# Designing a nanobody against a Eubacteriales DNA-binding protein

The target is a DNA-binding protein from Eubacteriales, or possibly one domain of it: MYNRLLNAMKEKNITITQIANLLGCRVATASDKINGVVDCGFYFDEATKIKNVFFPEYDIEYLFQREKRIA

The starting nanobody, numbered sequentially along its chain: QVQLQESGGGLVQAGGSLRLSCAASGNIDYIDYMGWYRQAPGKEREFVAGILSGGITLYADSVKGRFTISRDNAKNTVYLQMNSLKPEDTAVYYCAVLKRLSYSSSDTEQYWGQGTQVTVSS

Predicted starting complex, target first:
């Protein structure tokens, strides 16, 4: 689960749909990666694109730090 | 290297319109993305609108329905048509470009323009 990315998205009003459109993937694919539904994460080039397009002021290592999905 | 030249900013009354332009020159091969960002005094830079090389457009929720991004591929120029402007749209607007280093490379570079001031009076 990318908790820091989710928080940044809420702060900047960026939607999962916008992330999916940027990456050229289905919304469900982006949602599953962001929310930790699947163990696979973003590739580095995907993370770089998200950071550079939507979050240029953020540090990429901070933004894409992962936590396990725990209820 | 890429050079970005922005133009079209200015002073306009609320409800008015402006059209921003950003021309890219230099090593313009493999541009994947061109976009617009804005920064008001005392605030962080925020995403406004972007266009991917395949033509998909992206908009911040705050500008959807009012702003339109487009590009002229022959001129390597991106435009931002801003309609129904509000005082809250007052900011310096920056153009940005993402490009890959080569056709097959995943390494990317980001370039920024100098910024153009947009001021919307009430």
């Amino acid at each position: 689960m990318y908790n820091r990315l989710l928080n940044a998205m809420k702060e900047k009003n960026i939607t999962i749909t916008q992330i999916a459109n940027l990456l050229g993937c289905r919304v469900a694919t982006a949602s599953d990666k962001i929310n930790g539904v699947v163990d696979c994460g973003f590739y580095f080039d995907e993370a770089t694109k998200i950071k550079n397009v939507f979050f240029p002021e953020y540090d990429i290592e901070y933004l894409f730090q992962r936590e396990k999905r725990i209820a | 290297q890429v050079q970005l030249q922005e133009s079209g900013g200015g002073l306009v009354q609320a409800g008015g319109s402006l059209r921003l332009s950003c021309a890219a020159s230099g090593n313009i091969d493999y541009i994947d993305y061109m976009g617009w960002y804005r920064q008001a005094p005392g605030k962080e830079r925020e995403f406004v609108a972007g266009i991917l090389s395949g033509g998909i457009t992206l908009y911040a929720d705050s500008v959807k329905g009012r702003f339109t991004i487009s590009r002229d591929n022959a001129k390597n120029t991106v435009y931002l048509q801003m309609n129904s402007l509000k005082p809250e749209d007052t900011a310096v607007y920056y153009c940005a470009v993402l490009k890959r280093l080569s056709y097959s490379s995943s390494d990317t570079e980001q370039y920024w323009g100098q910024g153009t001031q947009v001021t919307v009076s009430s």

Every structure and binding effect here is computed rather than measured.

Candidate 1 makes the substitutions Y33L, L58I and L98F. The original residues, one from each binding loop (CDR), rest against the target's V53, L22 and N52, respectively. Honestly, this mutant looks like a big step backward in predicted binding. No reliable complex emerges. All three replacements are hydrophobic, so the trouble may be shape, and we keep the starting nanobody as the working design.

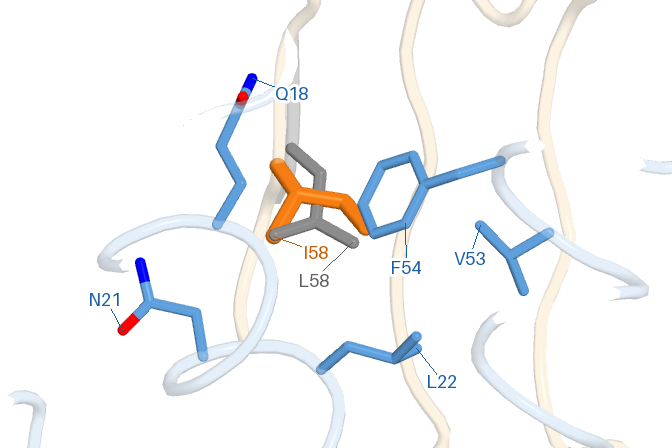
L58I near target Q18, N21, L22, V53 and F54, with the old side chain gray, the new one orange and target residues blue. In every panel, a dashed line is a polar contact in that particular model; the text follows the consensus of the predictions, so the two can differ.

Candidate 2 is Q110M, in CDR3. The glutamine lies against the target's N52 and hydrogen-bonds to its backbone. Compared with the working design, Q110M produces tighter predicted binding. Methionine gives up the hydrogen bond but keeps the packing. Meanwhile, binder S105 gains a hydrogen bond to target D45, and binder S106 meets target F44, suggesting that the loop settles into a better position. Q110M carries forward.

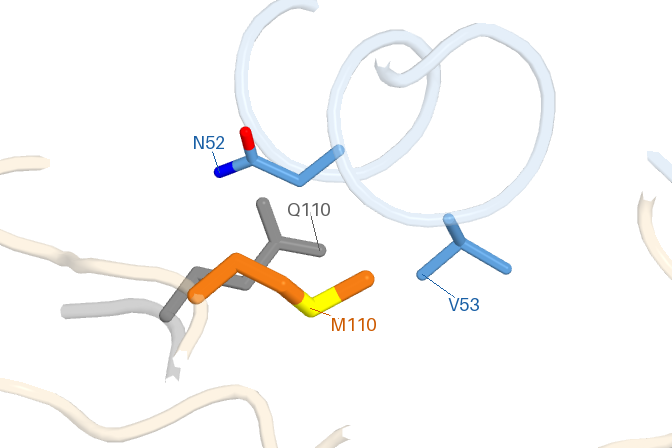
Q110M beside target N52 and V53.

Candidate 3 combines Y33R, L52Y and L98E, replacing side chains that touch the target's V53, L22 and N52. The trio appears highly detrimental to modelled binding. There is no trustworthy pose to inspect, but burying two new charges where uncharged side chains used to pack could be costly.

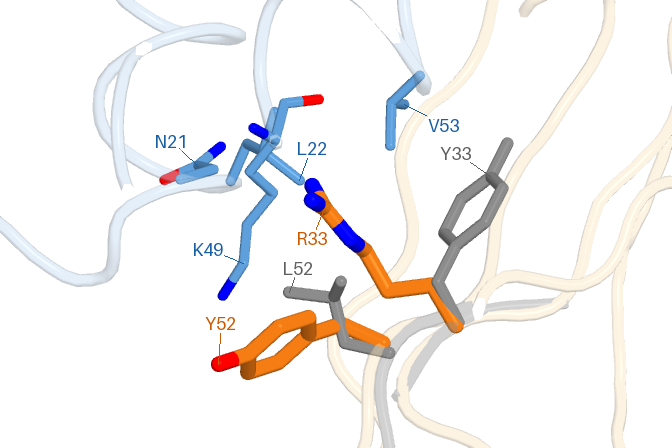
Y33R and L52Y overlaid on the earlier design's pose, near target N21, L22, K49 and V53.

Candidate 4 tries L52E, L98G and S106L. The outgoing residues contact target L22, N52 and F44, in that order. These substitutions are predicted to make the nanobody bind much worse, with no convincing placement on the target. Glutamate is a poor partner for leucine, and glycine removes a side chain altogether, so either could contribute.

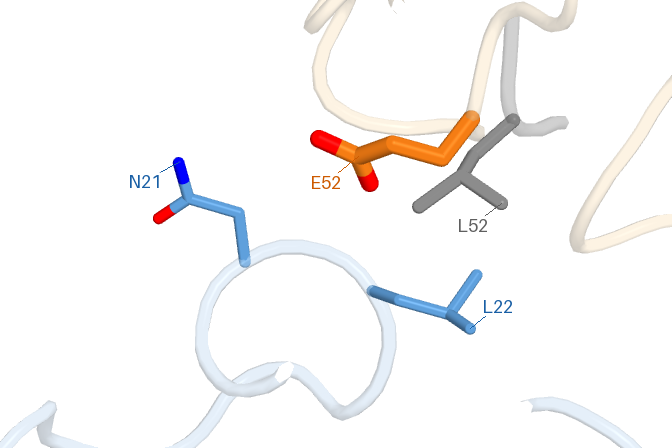
L52E next to target N21 and L22.

Candidate 5 brings L58I, S105Y, S106Y and T108V. In the working design, L58 touches target N21 and L22, S105 hydrogen-bonds to D45, S106 rests on F44, and T108 only grazes T48 and N52. Of the two designs, the better predicted binder is the variant. I58 extends its contacts to target Q18 and F54, and Y106 sets an aromatic ring against F44. Those gains may outweigh the lost hydrogen bond, as Y105 just brushes D45 and V108 remains peripheral. All four carry forward. Evidently, L58I alone need not explain candidate 1.

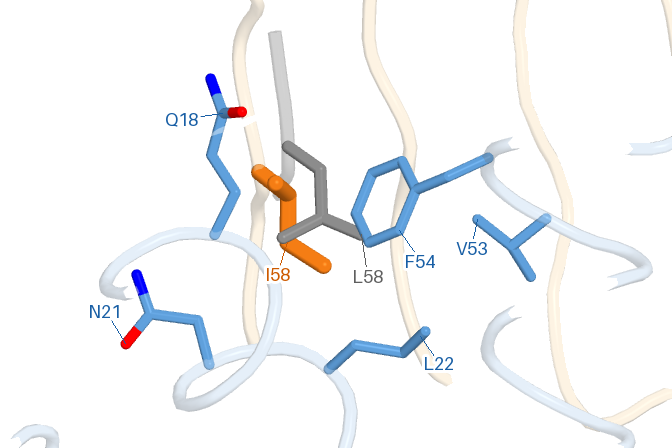
L58I among target Q18, N21, L22, V53 and F54.

Candidate 6 makes Y33R, Y59L and L98M. Binder Y33 and L98 sit against target V53 and N52, while Y59 in CDR2 uses its backbone to hydrogen-bond to target Q18. This mutant looks like a major step backward in the prediction, and yields no dependable complex. A backbone bond can usually survive a side-chain swap, which puts more suspicion on positions 33 and 98.

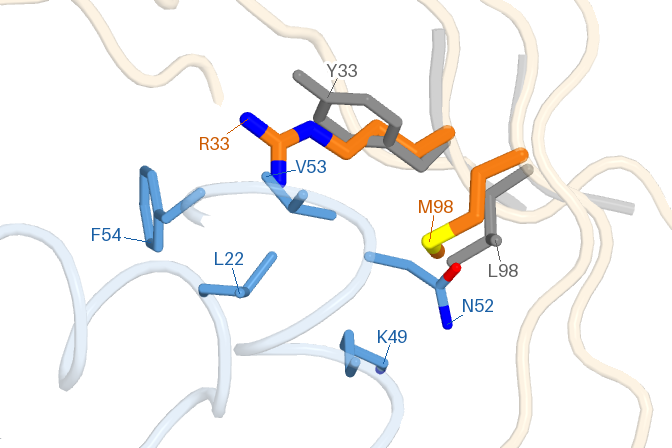
Y33R and L98M superimposed on the earlier pose, with target L22, K49, N52, V53 and F54.

Candidate 7 combines Y33H, L52Y, L98T and Y106D, at positions facing the target's V53, L22, N52 and F44. Against the working design, the set produces far looser predicted binding. Its position on the target is uncertain. Each replacement is more polar than the original, so the nanobody may be giving up too much nonpolar contact.

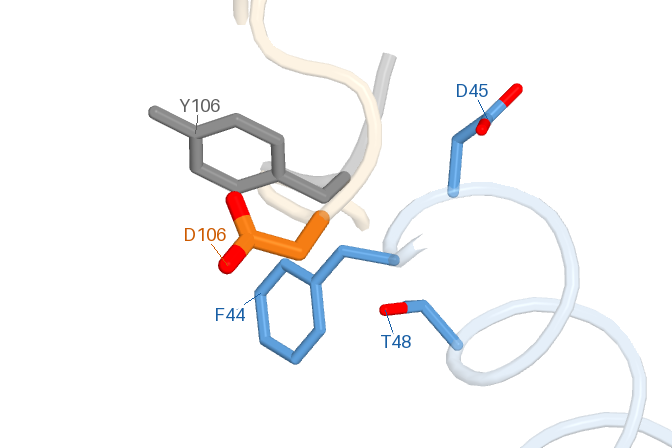
Y106D mapped onto the earlier pose, near target F44, D45 and T48.

Candidate 8 is Y105H alone, changing a tyrosine that makes only glancing contact with target D45. The substitution appears inconsequential for computed binding. Histidine hardly reaches D45 either, so neither ring seems to contribute much. The working design keeps Y105.

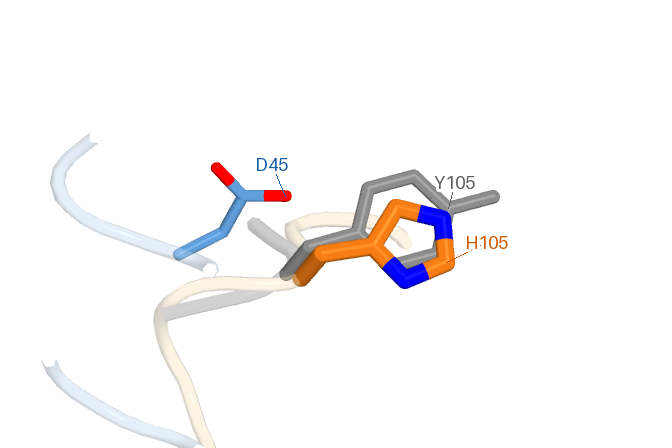
Y105H beside target D45.

Candidate 9 tries L52F, I58F, V108I and M110R. Binder L52 touches target L22, and I58 spans Q18, N21, L22 and F54. V108 skims T48 and N52, while M110 now only skims N52 and V53. The substitutions are expected to make the nanobody bind much worse. Several contacts actually appear: F52 reaches target K49, I108 packs against T48 and N52, and R110 hydrogen-bonds to N52. However, F58 loses Q18 and F54, and R110 brings a positive charge close to target K51. Poorer fit and repulsion may outweigh the additions.

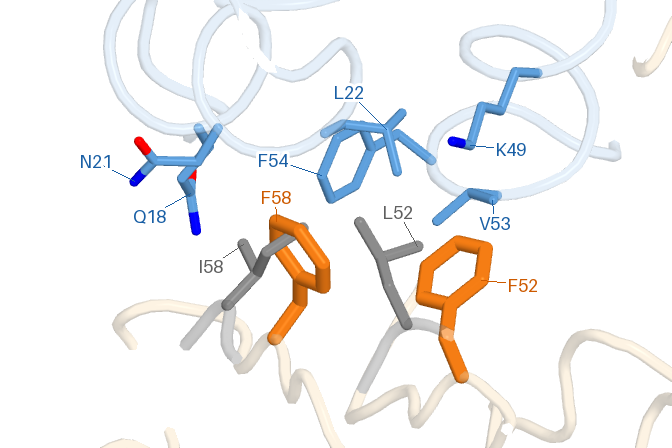
I58F and L52F with target Q18, N21, L22, K49, V53 and F54.

Candidate 10 makes D32S, Y59Q and L98F. D32 in CDR1 forms a salt bridge with target K49, the backbone of Y59 bonds to Q18, and L98 leans on N52. Of the two designs, the better predicted binder is the working design, by a wide margin. The variant finds no credible pose. Serine cannot supply the charge that pairs with K49, and phenylalanine may be too bulky at 98.

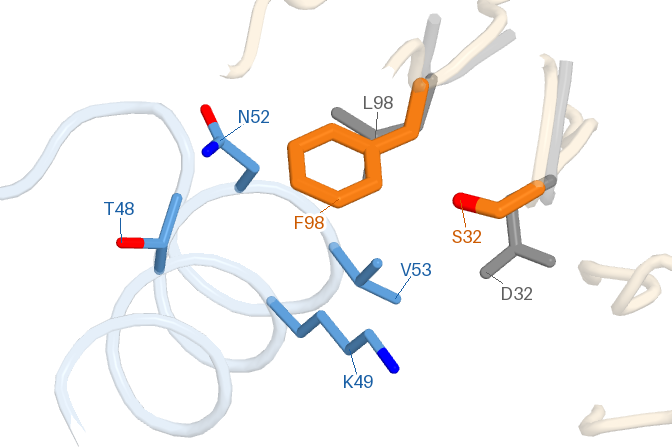
L98F and D32S near target T48, K49, N52 and V53.

Candidate 11 brings Y59L, Y105S and Y106W. These tyrosines provide the backbone bond to target Q18, a faint touch on D45 and packing against F44, respectively. Honestly, the modelled mutant looks like an improvement. L59 keeps the backbone bond, the restored S105 hydrogen-bonds to D45 and nestles against it, and W106 covers both F44 and D45. A small hydrogen-bond donor next to a broad ring seems to suit this patch, though neither is tested alone. All three carry forward.

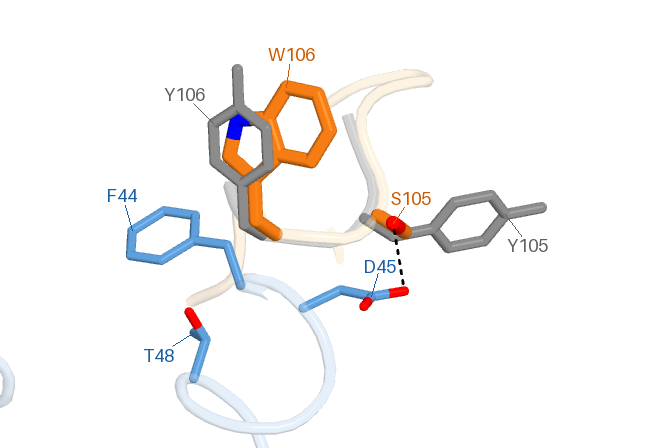
Y106W and Y105S facing target F44, D45 and T48.

Candidate 12 combines L52Y, S105D and W106T. Binder L52 contacts target L22, S105 bonds to D45, and W106 lies across F44 and D45. Compared with the working design, this produces much looser predicted binding. Y52 and T106 keep their partners, but D105 replaces a hydrogen bond with likely repulsion from target D45. Elsewhere, binder D32 loses its salt bridge to K49 and I58 slips off N21, suggesting a wider disturbance.

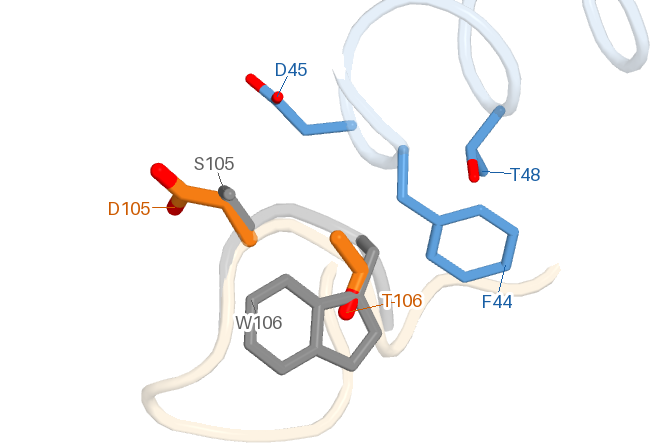
W106T and S105D beside target F44, D45 and T48.

Candidate 13 tries D32T, Y33H, I58V and L59V. The old residues supply the salt bridge to target K49, packing against V53, the contacts around L22 and F54, and the backbone bond to Q18. The combination appears strongly detrimental to predicted binding. No reliable complex forms even with binder L98 intact, perhaps because the charge pair disappears just as several side chains shrink.

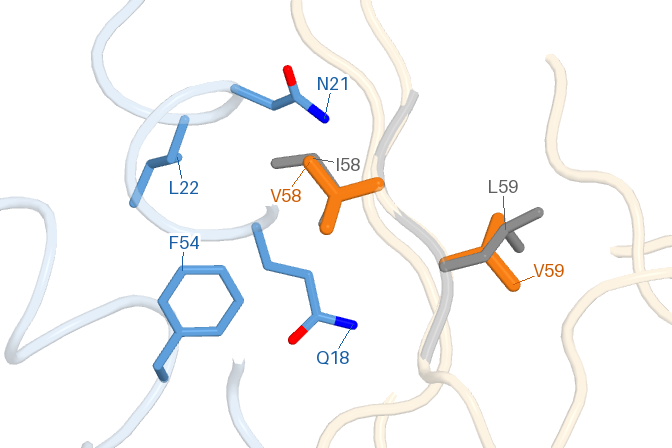
I58V and L59V placed on the earlier pose, with target Q18, N21, L22 and F54.

Candidate 14 makes D32K, Y33F, L59E and V108Q. Binder D32 pairs with target K49, Y33 touches V53, L59 bonds to Q18, and V108 now rests on T48. These changes make the nanobody bind worse in the prediction. F33, E59 and Q108 all preserve their contacts, but K32 hardly touches K49, making the charge reversal a likely cause. Binder S105 also loses its hydrogen bond to target D45, and W106 its packing there.

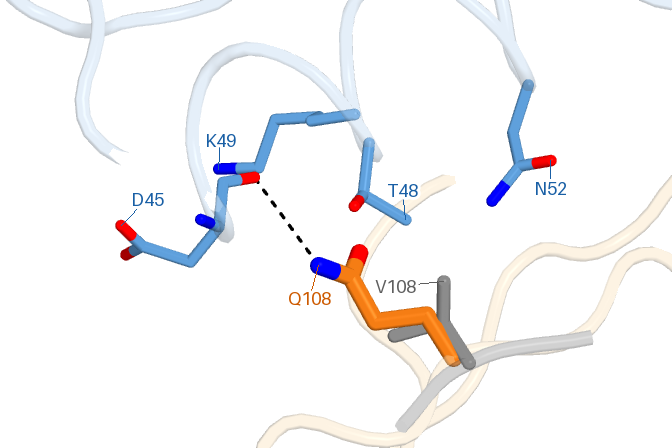
V108Q near target D45, T48, K49 and N52.

Candidate 15 brings L52A, I58E, L98F and S105L. The first two positions share target L22, with I58 also reaching Q18, N21 and F54, while L98 meets N52 and S105 bonds to D45. Of the two designs, the working design is by far the better predicted binder. The variant cannot be placed with confidence. Alanine and glutamate probably weaken the hydrophobic cover over L22, and a leucine side chain cannot hydrogen-bond to D45.

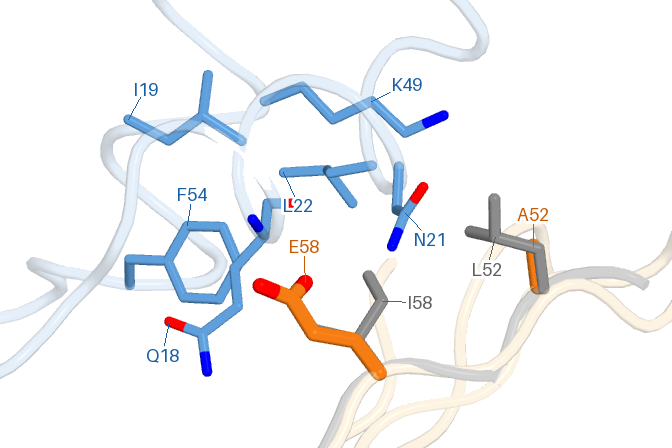
I58E and L52A overlaid on the earlier pose, near target Q18, I19, N21, L22, K49 and F54.

Candidate 16 combines S105I, V108H and M110G, replacing CDR3 residues that engage target D45, T48 and N52. This mutant looks like a large step backward in modelled binding. I105 and H108 only graze the target, and G110 makes no lasting contact. Binder E44 escapes a like-charge encounter with target E11, but that apparently cannot make up for the loosened loop.

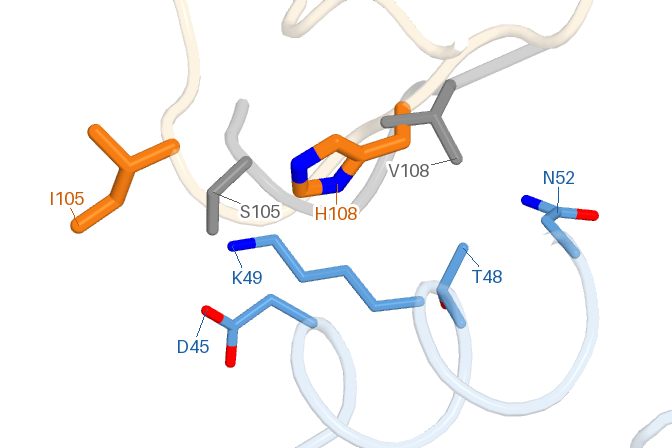
V108H and S105I with target D45, T48, K49 and N52.

The best design overall is candidate 11. It differs from the start by L58I, Y59L, S106W, T108V and Q110M, has a confidently modelled interface, and is predicted to bind far better.

Its sequence: QVQLQESGGGLVQAGGSLRLSCAASGNIDYIDYMGWYRQAPGKEREFVAGILSGGITILADSVKGRFTISRDNAKNTVYLQMNSLKPEDTAVYYCAVLKRLSYSSWDVEMYWGQGTQVTVSS

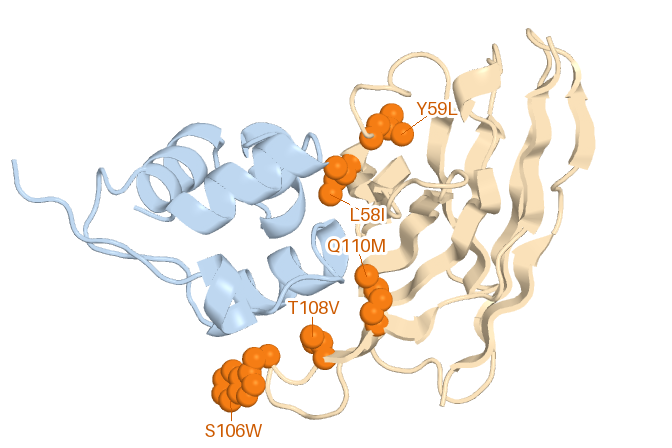
The final complex, with the target pale blue, the binder pale orange and side chains that differ from the start as orange spheres.

So what does this target want? The predictions favor hydrophobic cover over its L22, V53 and F54, supplied by binder L52, I58, Y33 and the framework's Y37 and F47. In CDR3, they favor serine at 105 for target D45, a large aromatic at 106 for F44, and L98 and M110 against N52, with V108 on T48. Position 59 bonds through its backbone and accepts leucine as well as tyrosine. Salt bridges complete the interface, joining binder D32, E44 and R45 to target K49, K12 and E57, respectively.

The predictions argue against an acid facing target D45, a positive charge near its K49 or K51, and stripping away side chains that pack. Every candidate that changes binder D32, Y33, L52 or L98 fares worse, and all those changing L98 lose a reliable pose. Those substitutions always come with others, so individual blame is uncertain, but keeping all four residues is the safest reading.